Our target is a Nudix hydrolase domain-containing protein from unclassified Elusimicrobiota.

Here is its sequence, which may be just one domain: MITKDRKVRISAKAIIIRNGKVLLMRARDRAGVYYLLPGGGQRNGETLHETLVRECIEETGVLVQPDQPRYIRDYVARNHEFAKYDGDFHQVEIMFPCAFVKKVGEPHEPDARQTGISWVSTARLGRIRLYPSLLKILIAPDGRLRGPLYLGDSN

And here is the starting minibinder: MARARVTRRDRRRALRALARFAVRFRGEGEDAARLRDRFLRLYRAARRGRITRREFYRRLAEIERLARR

Structure prediction before any mutation:
């Protein structure tokens, strides 16, 4: 075997909507600013809810109360626009509505491309680069979550 | 003896402890809120570099003990 197989990651992502705005991670590449859901990889010994609470505090400084899972997607990086950066990366992402409990600190920078956090109006999601882009459809302008549980391979 | 500084891994341990506590006790009771705030204050003190690793783990153990009662 010339290369070894990579493990598929499990990631939990938070959909945090408050006062008509969703909390997003802001990042930058050569094409400009783009946005992602907060969250990250599950660690050994964590439930998905524990991952969400930990990652949201670390990345956004917000304490959340996760609800039931709402969306599941594959992210097979080679099939999407960031293939040359992400290579063979494959992640199963489970997206949870999360209630905002309180601001508990300042965001910590989780990687080199992230420039901060933003509260973005749910009515303006069509106007931004947001990944996965299906969120622009799945999150209605009024903040209601719609569409099926399983989204397939999407970015 | 040389005193070790709090690492990023140490700080994440405190966040994991808080996350376990928060998930286990979903209510908004005053006692739960006070313990949550103690975890957060410890985390913030560690991020600011204001405590030694020894003191960090001493305080973490105390908070975890109170959370188990």
């Amino acid at each position: 075997m010339i290369t070894k197989d990579r493990k598929v990651r499990i990631s939990a992502k938070a959909i945090i909507i408050r006062n008509g705005k969703v909390l997003l991670m802001r990042a930058r590449d050569r094409a400009g600013v783009y946005y992602l859901l907060p969250g990250g990889g599950q660690r050994n010994g964590e439930t998905l809810h524990e991952t969400l609470v930990r990652e949201c505090i670390e990345e956004t400084g917000v304490l959340v109360q996760p609800d039931q899972p709402r969306y599941i997607r594959d992210y097979v990086a080679r099939n999407h626009e960031f293939a040359k950066y992400d290579g063979d990366f494959h992640q199963v992402e489970i997206m949870f509505p999360c209630a905002f409990v309180k601001k508990v600190g300042e965001p910590h920078e989780p990687d080199a491309r992230q420039t901060g956090i933003s509260w973005v109006s749910t009515a303006r999601l069509g106007r931004i680069r947001l990944y996965p882009s299906l969120l622009k459809i799945l999150i209605a302008p009024d903040g209601r979550l719609r569409g099926p549980l399983y989204l397939g391979d999407s970015n | 003896m040389a005193r070790a500084r709090v690492t990023r891994r140490d700080r994440r341990r405190a966040l994991r402890a808080l996350a376990r506590f928060a998930v286990r006790f979903r209510g908004e009771g005053e006692d739960a809120a006070r313990l949550r705030d103690r975890f957060l204050r410890l985390y913030r003190a560690a991020r600011r570099g204001r405590i030694t690793r020894r003191e960090f783990y001493r305080r973490l153990a105390e908070i975890e003990r109170l959370a188990r009662r």

Nothing here is measured in a lab: every structure and every outcome is a computed prediction.

Our first candidate makes four replacements in the binder: Ala19Gln, Arg20Tyr, Tyr43Asn and Arg47Asn. By the model's reckoning, it binds far more weakly than the start. The binder's Ala19, on its first helix, originally nestles against target Glu50, Val53 and Arg54, where glutamine may not fit. But the variant has no reliable placement to check, and the start remains our working design.

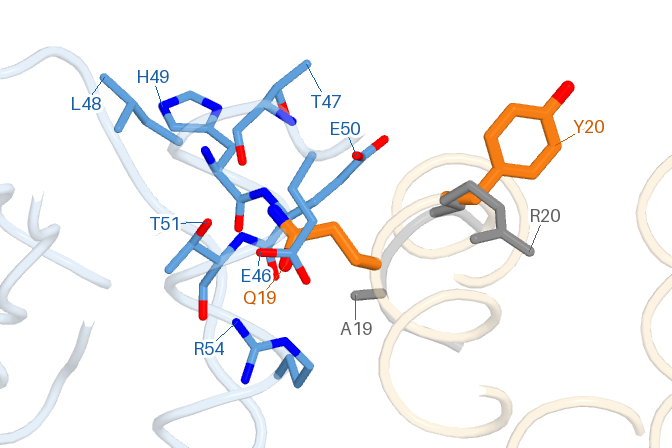
Ala19Gln and Arg20Tyr are overlaid on the earlier pose, with old side chains gray, new ones orange, and target residues, including Glu50 and Arg54, blue. Throughout, dashed lines are the polar contacts of just the one model drawn; only those that persist from model to model count as bonds in the text.

Following Arg8Asn, Leu18Pro, Ala19Ile and Ala22His, the binder is expected to hold much less tightly. In the working design, Arg8 forms a salt bridge with target Glu58, and Leu18 rests on target Ile57. Now no clear binding mode emerges. Proline may disrupt the first helix, though it is only one of four suspects.

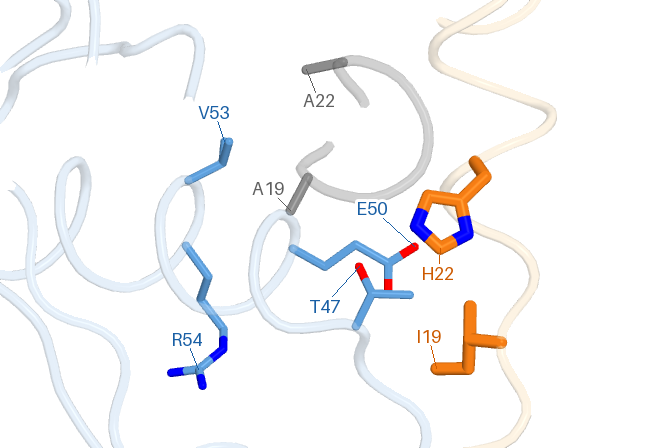
Ala19Ile and Ala22His are laid onto the earlier pose beside target Glu50, Val53 and Arg54.

Ala19His with Val23Leu appears highly detrimental to predicted binding. The binder's Ala19 and Val23 lie a turn apart against one target helix, with the valine meeting target His49 and Glu50. Enlarging both could push the helices apart, although the new complex is too uncertain to show it.

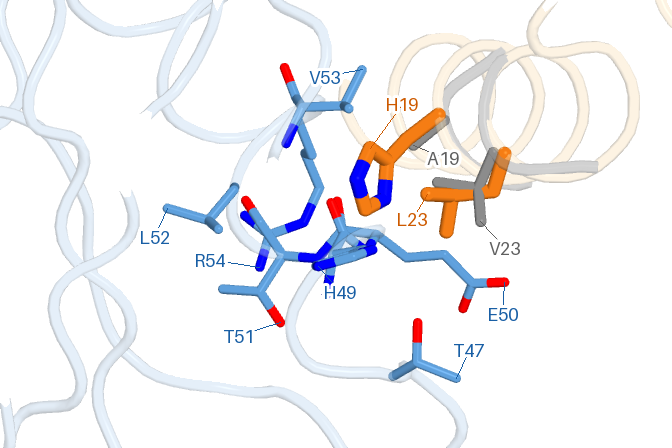
Ala19His and Val23Leu are overlaid on the earlier pose near target His49, Glu50 and Val53.

Next come Leu40Ile and Arg69Gln, which the model reckons make a stronger binder. Position 40, on the second helix, leans on target Val104 before and after, while position 69 makes no lasting contact. Elsewhere, binder Tyr43 settles onto target Ile57, and binder Arg12 stops packing against target Arg43. Isoleucine's branching may seat the helix better. Both replacements enter the working design.

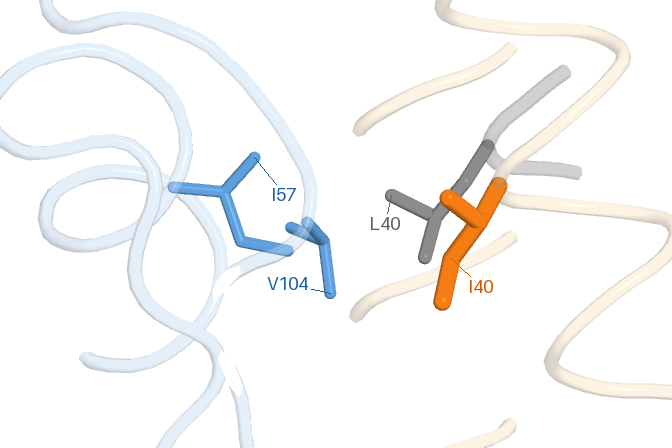
Leu40Ile is shown with target Ile57 and Val104.

After Arg20Asn and Arg47Met, we expect a much looser grip. The binder's Arg20 has a salt bridge to target Glu50, which asparagine only grazes. Its Arg47 hydrogen-bonds to the backbone of target Glu106 and Pro107, which methionine's side chain cannot do. Those losses probably outweigh a new bond from binder Arg44 to the backbone of target Lys103.

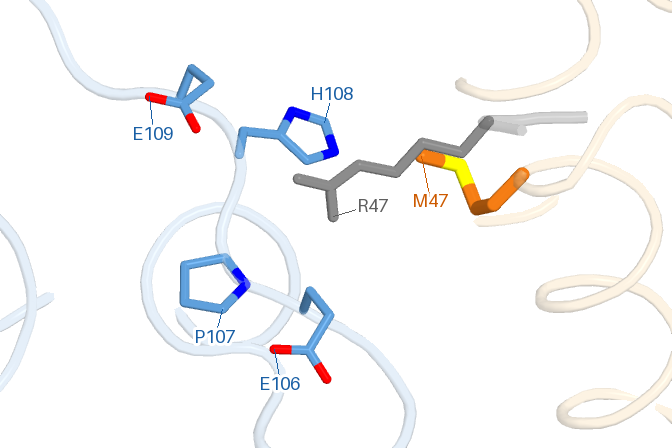
Arg47Met is shown beside target Glu106, Pro107 and His108.

The combination of Arg8Tyr, Arg16Ala, Asp37Asn and Tyr43Phe looks very damaging to modelled binding. In the working design, Arg16 pairs with target Glu46, Asp37 pairs with target Lys102, and Tyr43 lies against target Ile57. Alanine could not keep the Glu46 salt bridge, but with no dependable structure we cannot apportion blame.

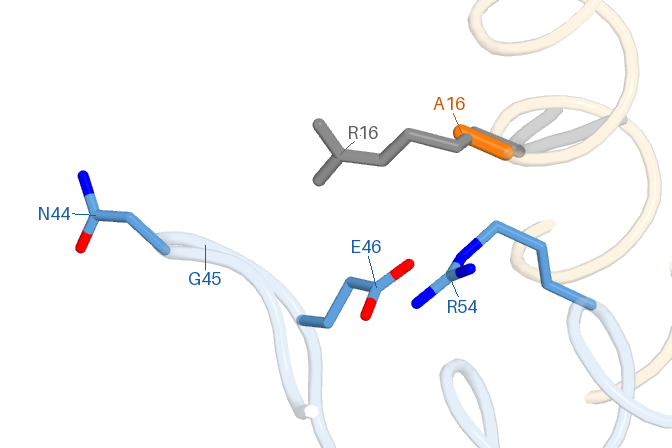
Arg16Ala is shown with target Asn44, Glu46 and Arg54.

Now take Asp31Arg, Arg44Gln, Arg47Gln and Arg50Glu, a candidate computed to bind more strongly than the working design. Binder Gln44 keeps the packing on target Val104 and adds a hydrogen bond to its backbone. Binder Gln47 gives up arginine's bond to target Pro107, but keeps the one to the Glu106 backbone and packs against that residue too. Neutral amides plausibly suit this exposed loop.

Binder positions 31 and 50 stay off the interface, while Arg8 and Arg12 regain contact with target Glu58, and Arg16 takes over from Leu15 in packing against target Arg54. We carry all four replacements forward.

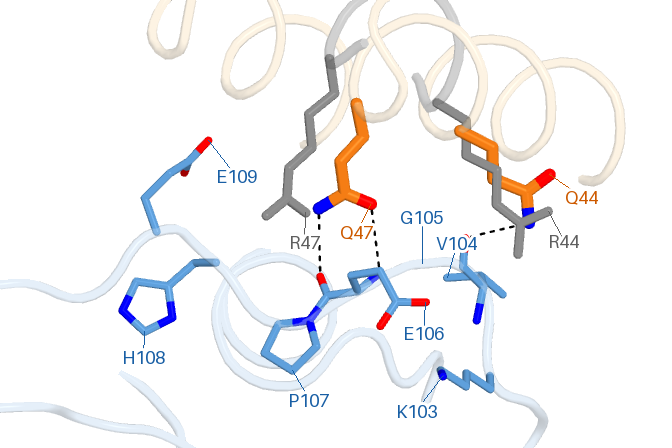
Arg44Gln and Arg47Gln are shown along target residues Lys103 to Glu109.

With Arg16Tyr and Val23Asn, the binder is predicted to attach far less tightly. The binder's Arg16 reaches both target Glu46 and the backbone of target Asn44, and tyrosine lacks its charge and flexibility. Asparagine, meanwhile, makes a nonpolar packing position polar. Either could explain why no convincing complex forms.

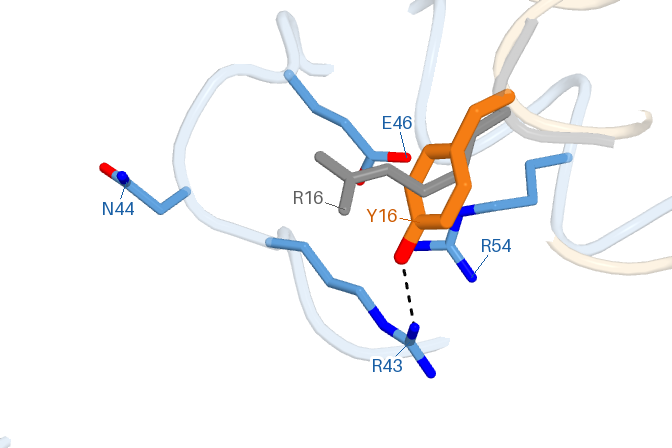
Arg16Tyr is shown among target Arg43, Asn44, Glu46 and Arg54.

Arg16Gly, Leu18Lys, Val23Ile and Gln47Glu together appear severely harmful to predicted binding. The new placement is unresolved, so we reason from the old contacts. Glycine removes the partner of target Glu46, lysine brings charge to the nonpolar target Ile57, and glutamate cannot donate a hydrogen bond to the backbone of target Glu106.

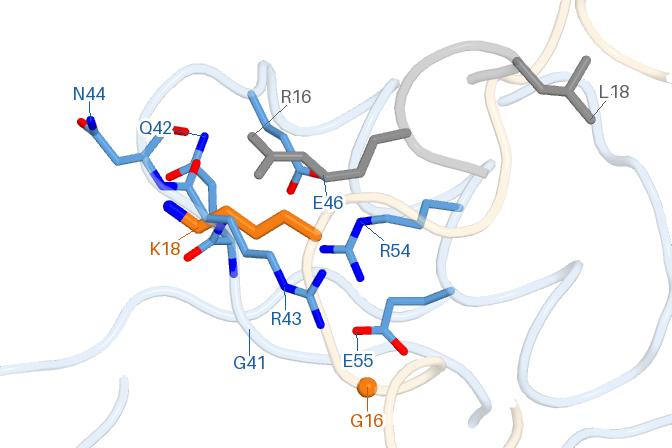
Arg16Gly and Leu18Lys are laid onto the earlier pose, with target Asn44, Glu46 and Arg54.

The model rates the Arg12Glu and Ala19Glu candidate a far weaker binder. The original residues touch target Glu58 and Glu50, respectively, so acids here would probably be repelled. The binder shifts to a different pose, where its Glu19 pairs with target Lys136 and its Glu12 sits near another negative charge, target Glu81.

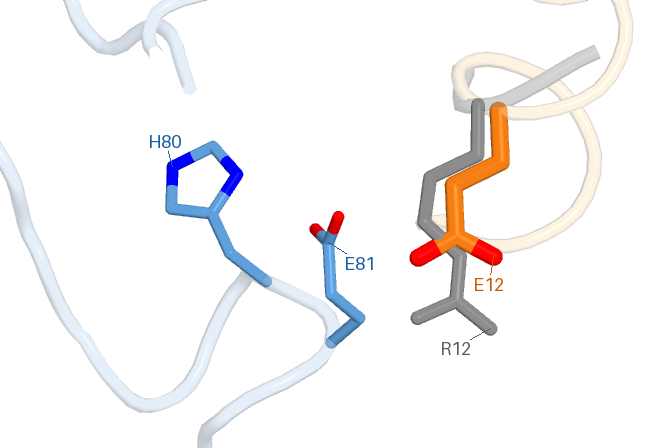
Arg12Glu is shown near target His80 and Glu81, with the old binder laid onto the new pose.

Following Arg20Asp and Ile40Trp, computed binding falls sharply. Aspartate would put an acid where arginine lies against target Glu50, and tryptophan may be too bulky for isoleucine's place against target Val104. Both are inferences, since this candidate cannot be placed with confidence.

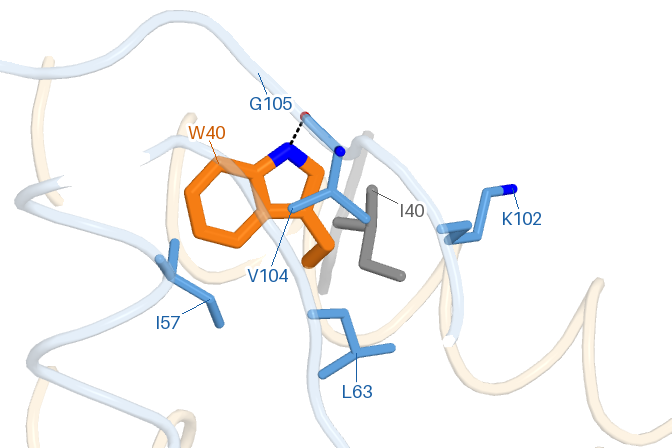
Ile40Trp is shown with target Ile57, Leu63 and Val104.

Arg36Leu with Asp37Arg appears beneficial to predicted binding. Beforehand, binder Arg36 packs against target Leu63 but sits near the similarly charged target Lys102, which pairs with binder Asp37. Afterwards, the leucine merely brushes Leu63, and the new arginine has no regular partner. So we lose a salt bridge and still gain, perhaps because the repulsion at position 36 is relieved. Both join the working design.

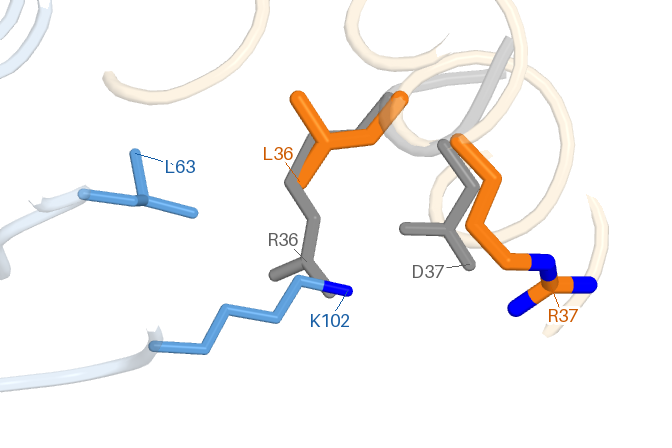
Arg36Leu and Asp37Arg are shown with target Leu63 and Lys102.

By the model's estimate, Arg16Asp, Ala19Gly, Leu36Lys and Gln47Trp give a much weaker binder. Aspartate would face target Glu46 with the same charge, and glycine gives up alanine's packing and helix stability. The binder relocates, its Lys36 now meeting target Leu134, Asp153 and Ser154, and its Trp47 meeting target Pro141.

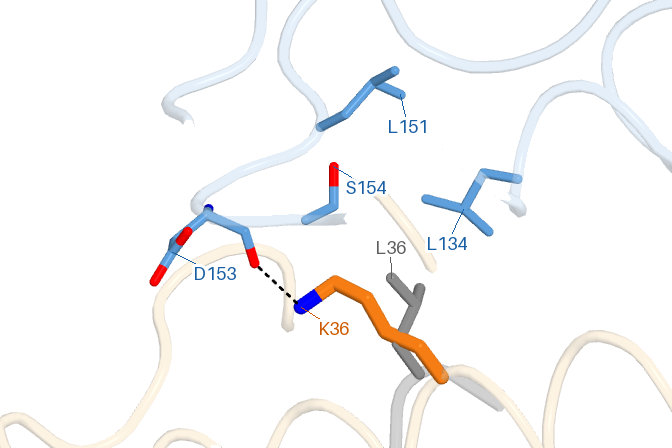
Leu36Lys is shown with target Leu134, Asp153 and Ser154, the old binder overlaid on the new pose.

After Arg11Lys and Ala32Gln, the binder is expected to bind far less tightly. Neither position holds a steady contact with the target, before or after, so the contacts do not explain this result.

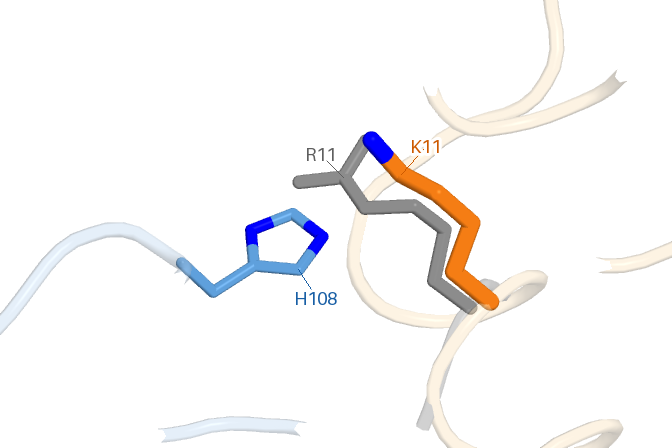
Arg11Lys is shown with target His108.

Leu15Phe, Ala19Phe, Tyr43Phe and Gln47Asn look strongly detrimental in the prediction. The binder's Leu15 normally fits against target Arg54, Ile57 and Glu58, a turn from its Ala19. Two rings may overcrowd that surface, and asparagine may fall short of the backbone of target Glu106. No trustworthy arrangement emerges to test either idea.

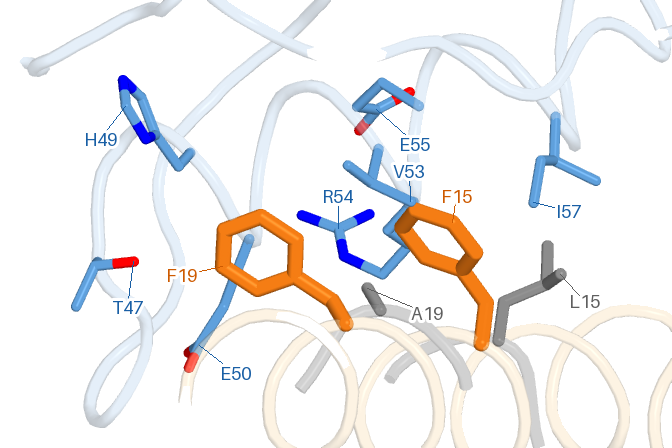
Leu15Phe and Ala19Phe are overlaid on the earlier pose beside target Glu50, Val53, Arg54 and Ile57.

The candidate with Arg26Phe, Leu36Ala, Tyr43Phe and Gln69Arg is reckoned by the model to be far weaker. It alters the binder's contacts from Arg26 to target Gln65, from Tyr43 to target Ile57, and the faint one from Leu36 to target Leu63. Its position on the target is uncertain, and no single cause stands out.

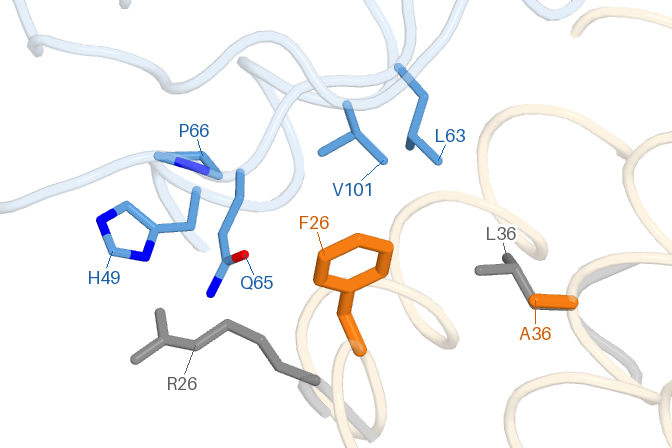
Arg26Phe and Leu36Ala are shown with target Leu63, Gln65 and Pro66.

With Leu18Phe and Leu36Tyr, predicted binding becomes much looser. Yet binder Phe18 keeps leucine's contact with target Ile57 and adds target Leu63, and binder Tyr36 turns a light touch on Leu63 into real packing. The contacts alone don't explain the loss, though the larger rings might disturb how the binder's helices fit together.

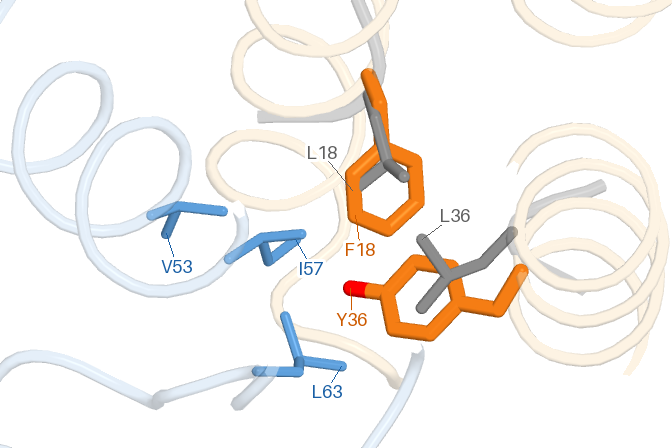
Leu18Phe and Leu36Tyr are shown with target Val53, Ile57 and Leu63.

Gly27Leu with Ala33Gln appears detrimental to computed binding. Neither original residue engages the target. Afterwards, binder Leu27 just skims target Leu63, and Gln33 still has no partner. Perhaps the binder's loop needs glycine's flexibility to turn between the helices.

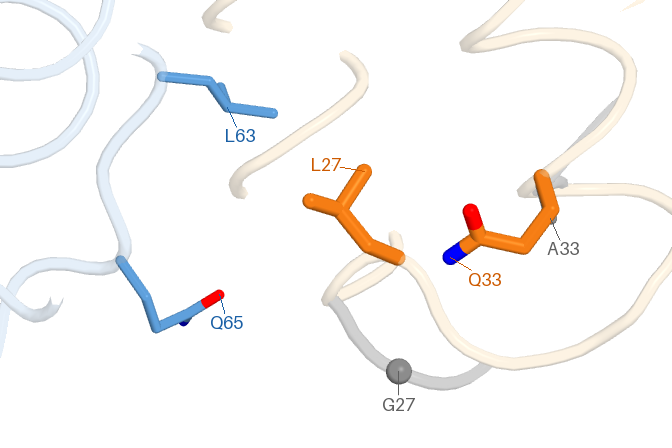
Gly27Leu and Ala33Gln are shown with target Leu63 and Gln65.

Val23Arg and Tyr43His make, in the model's view, a much weaker binder. Valine's compact contact with target His49 and Glu50 is handed to a long, charged side chain, and tyrosine's contact with target Ile57 to a smaller, more polar ring. Either may fit poorly, but we have no reliable complex to inspect.

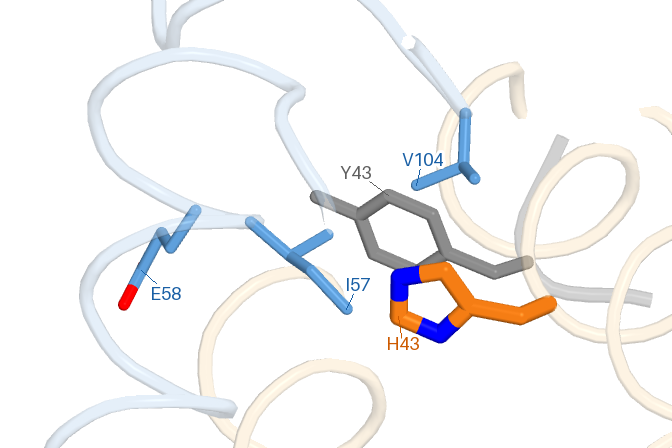
Tyr43His is laid onto the earlier pose near target Ile57, Glu58 and Val104.

The best design overall, then, carries Asp31Arg, Arg36Leu, Asp37Arg, Leu40Ile, Arg44Gln, Arg47Gln, Arg50Glu and Arg69Gln. It is predicted to bind far better than the start, with a confidently modelled interface.

Here is its sequence: MARARVTRRDRRRALRALARFAVRFRGEGERAARLLRRFIRLYQAAQRGEITRREFYRRLAEIERLARQ

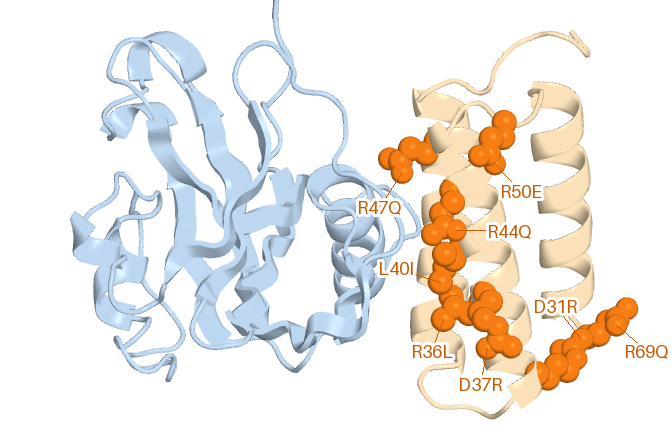
The whole final complex shows the target in pale blue and the binder in pale orange, with side chains that differ from the start as orange spheres.

So what does this target want? On the binder's first helix, the predictions favor a compact nonpolar core: Leu15 and Leu18 against target Ile57, Ala19 against target Glu50, Val53 and Arg54, and Val23 beside target His49. Around it they favor arginines, at 8 and 12 for target Glu58, at 16 for target Glu46 and Asn44, and at 20 for target Glu50. On the second helix, they favor Ile40 against target Val104, Tyr43 against target Ile57, glutamines at 44 and 47 to bond with the target's loop backbone, and an uncharged leucine at 36.

Because the replacements come in groups, these preferences remain inferences. Still, the predictions argue against acids facing the target's glutamates, proline or glycine within the first helix, and extra aromatic bulk at the packing positions. They also favor leaving the binder's Ala19 alone, since every candidate that enlarges or shrinks it fares far worse.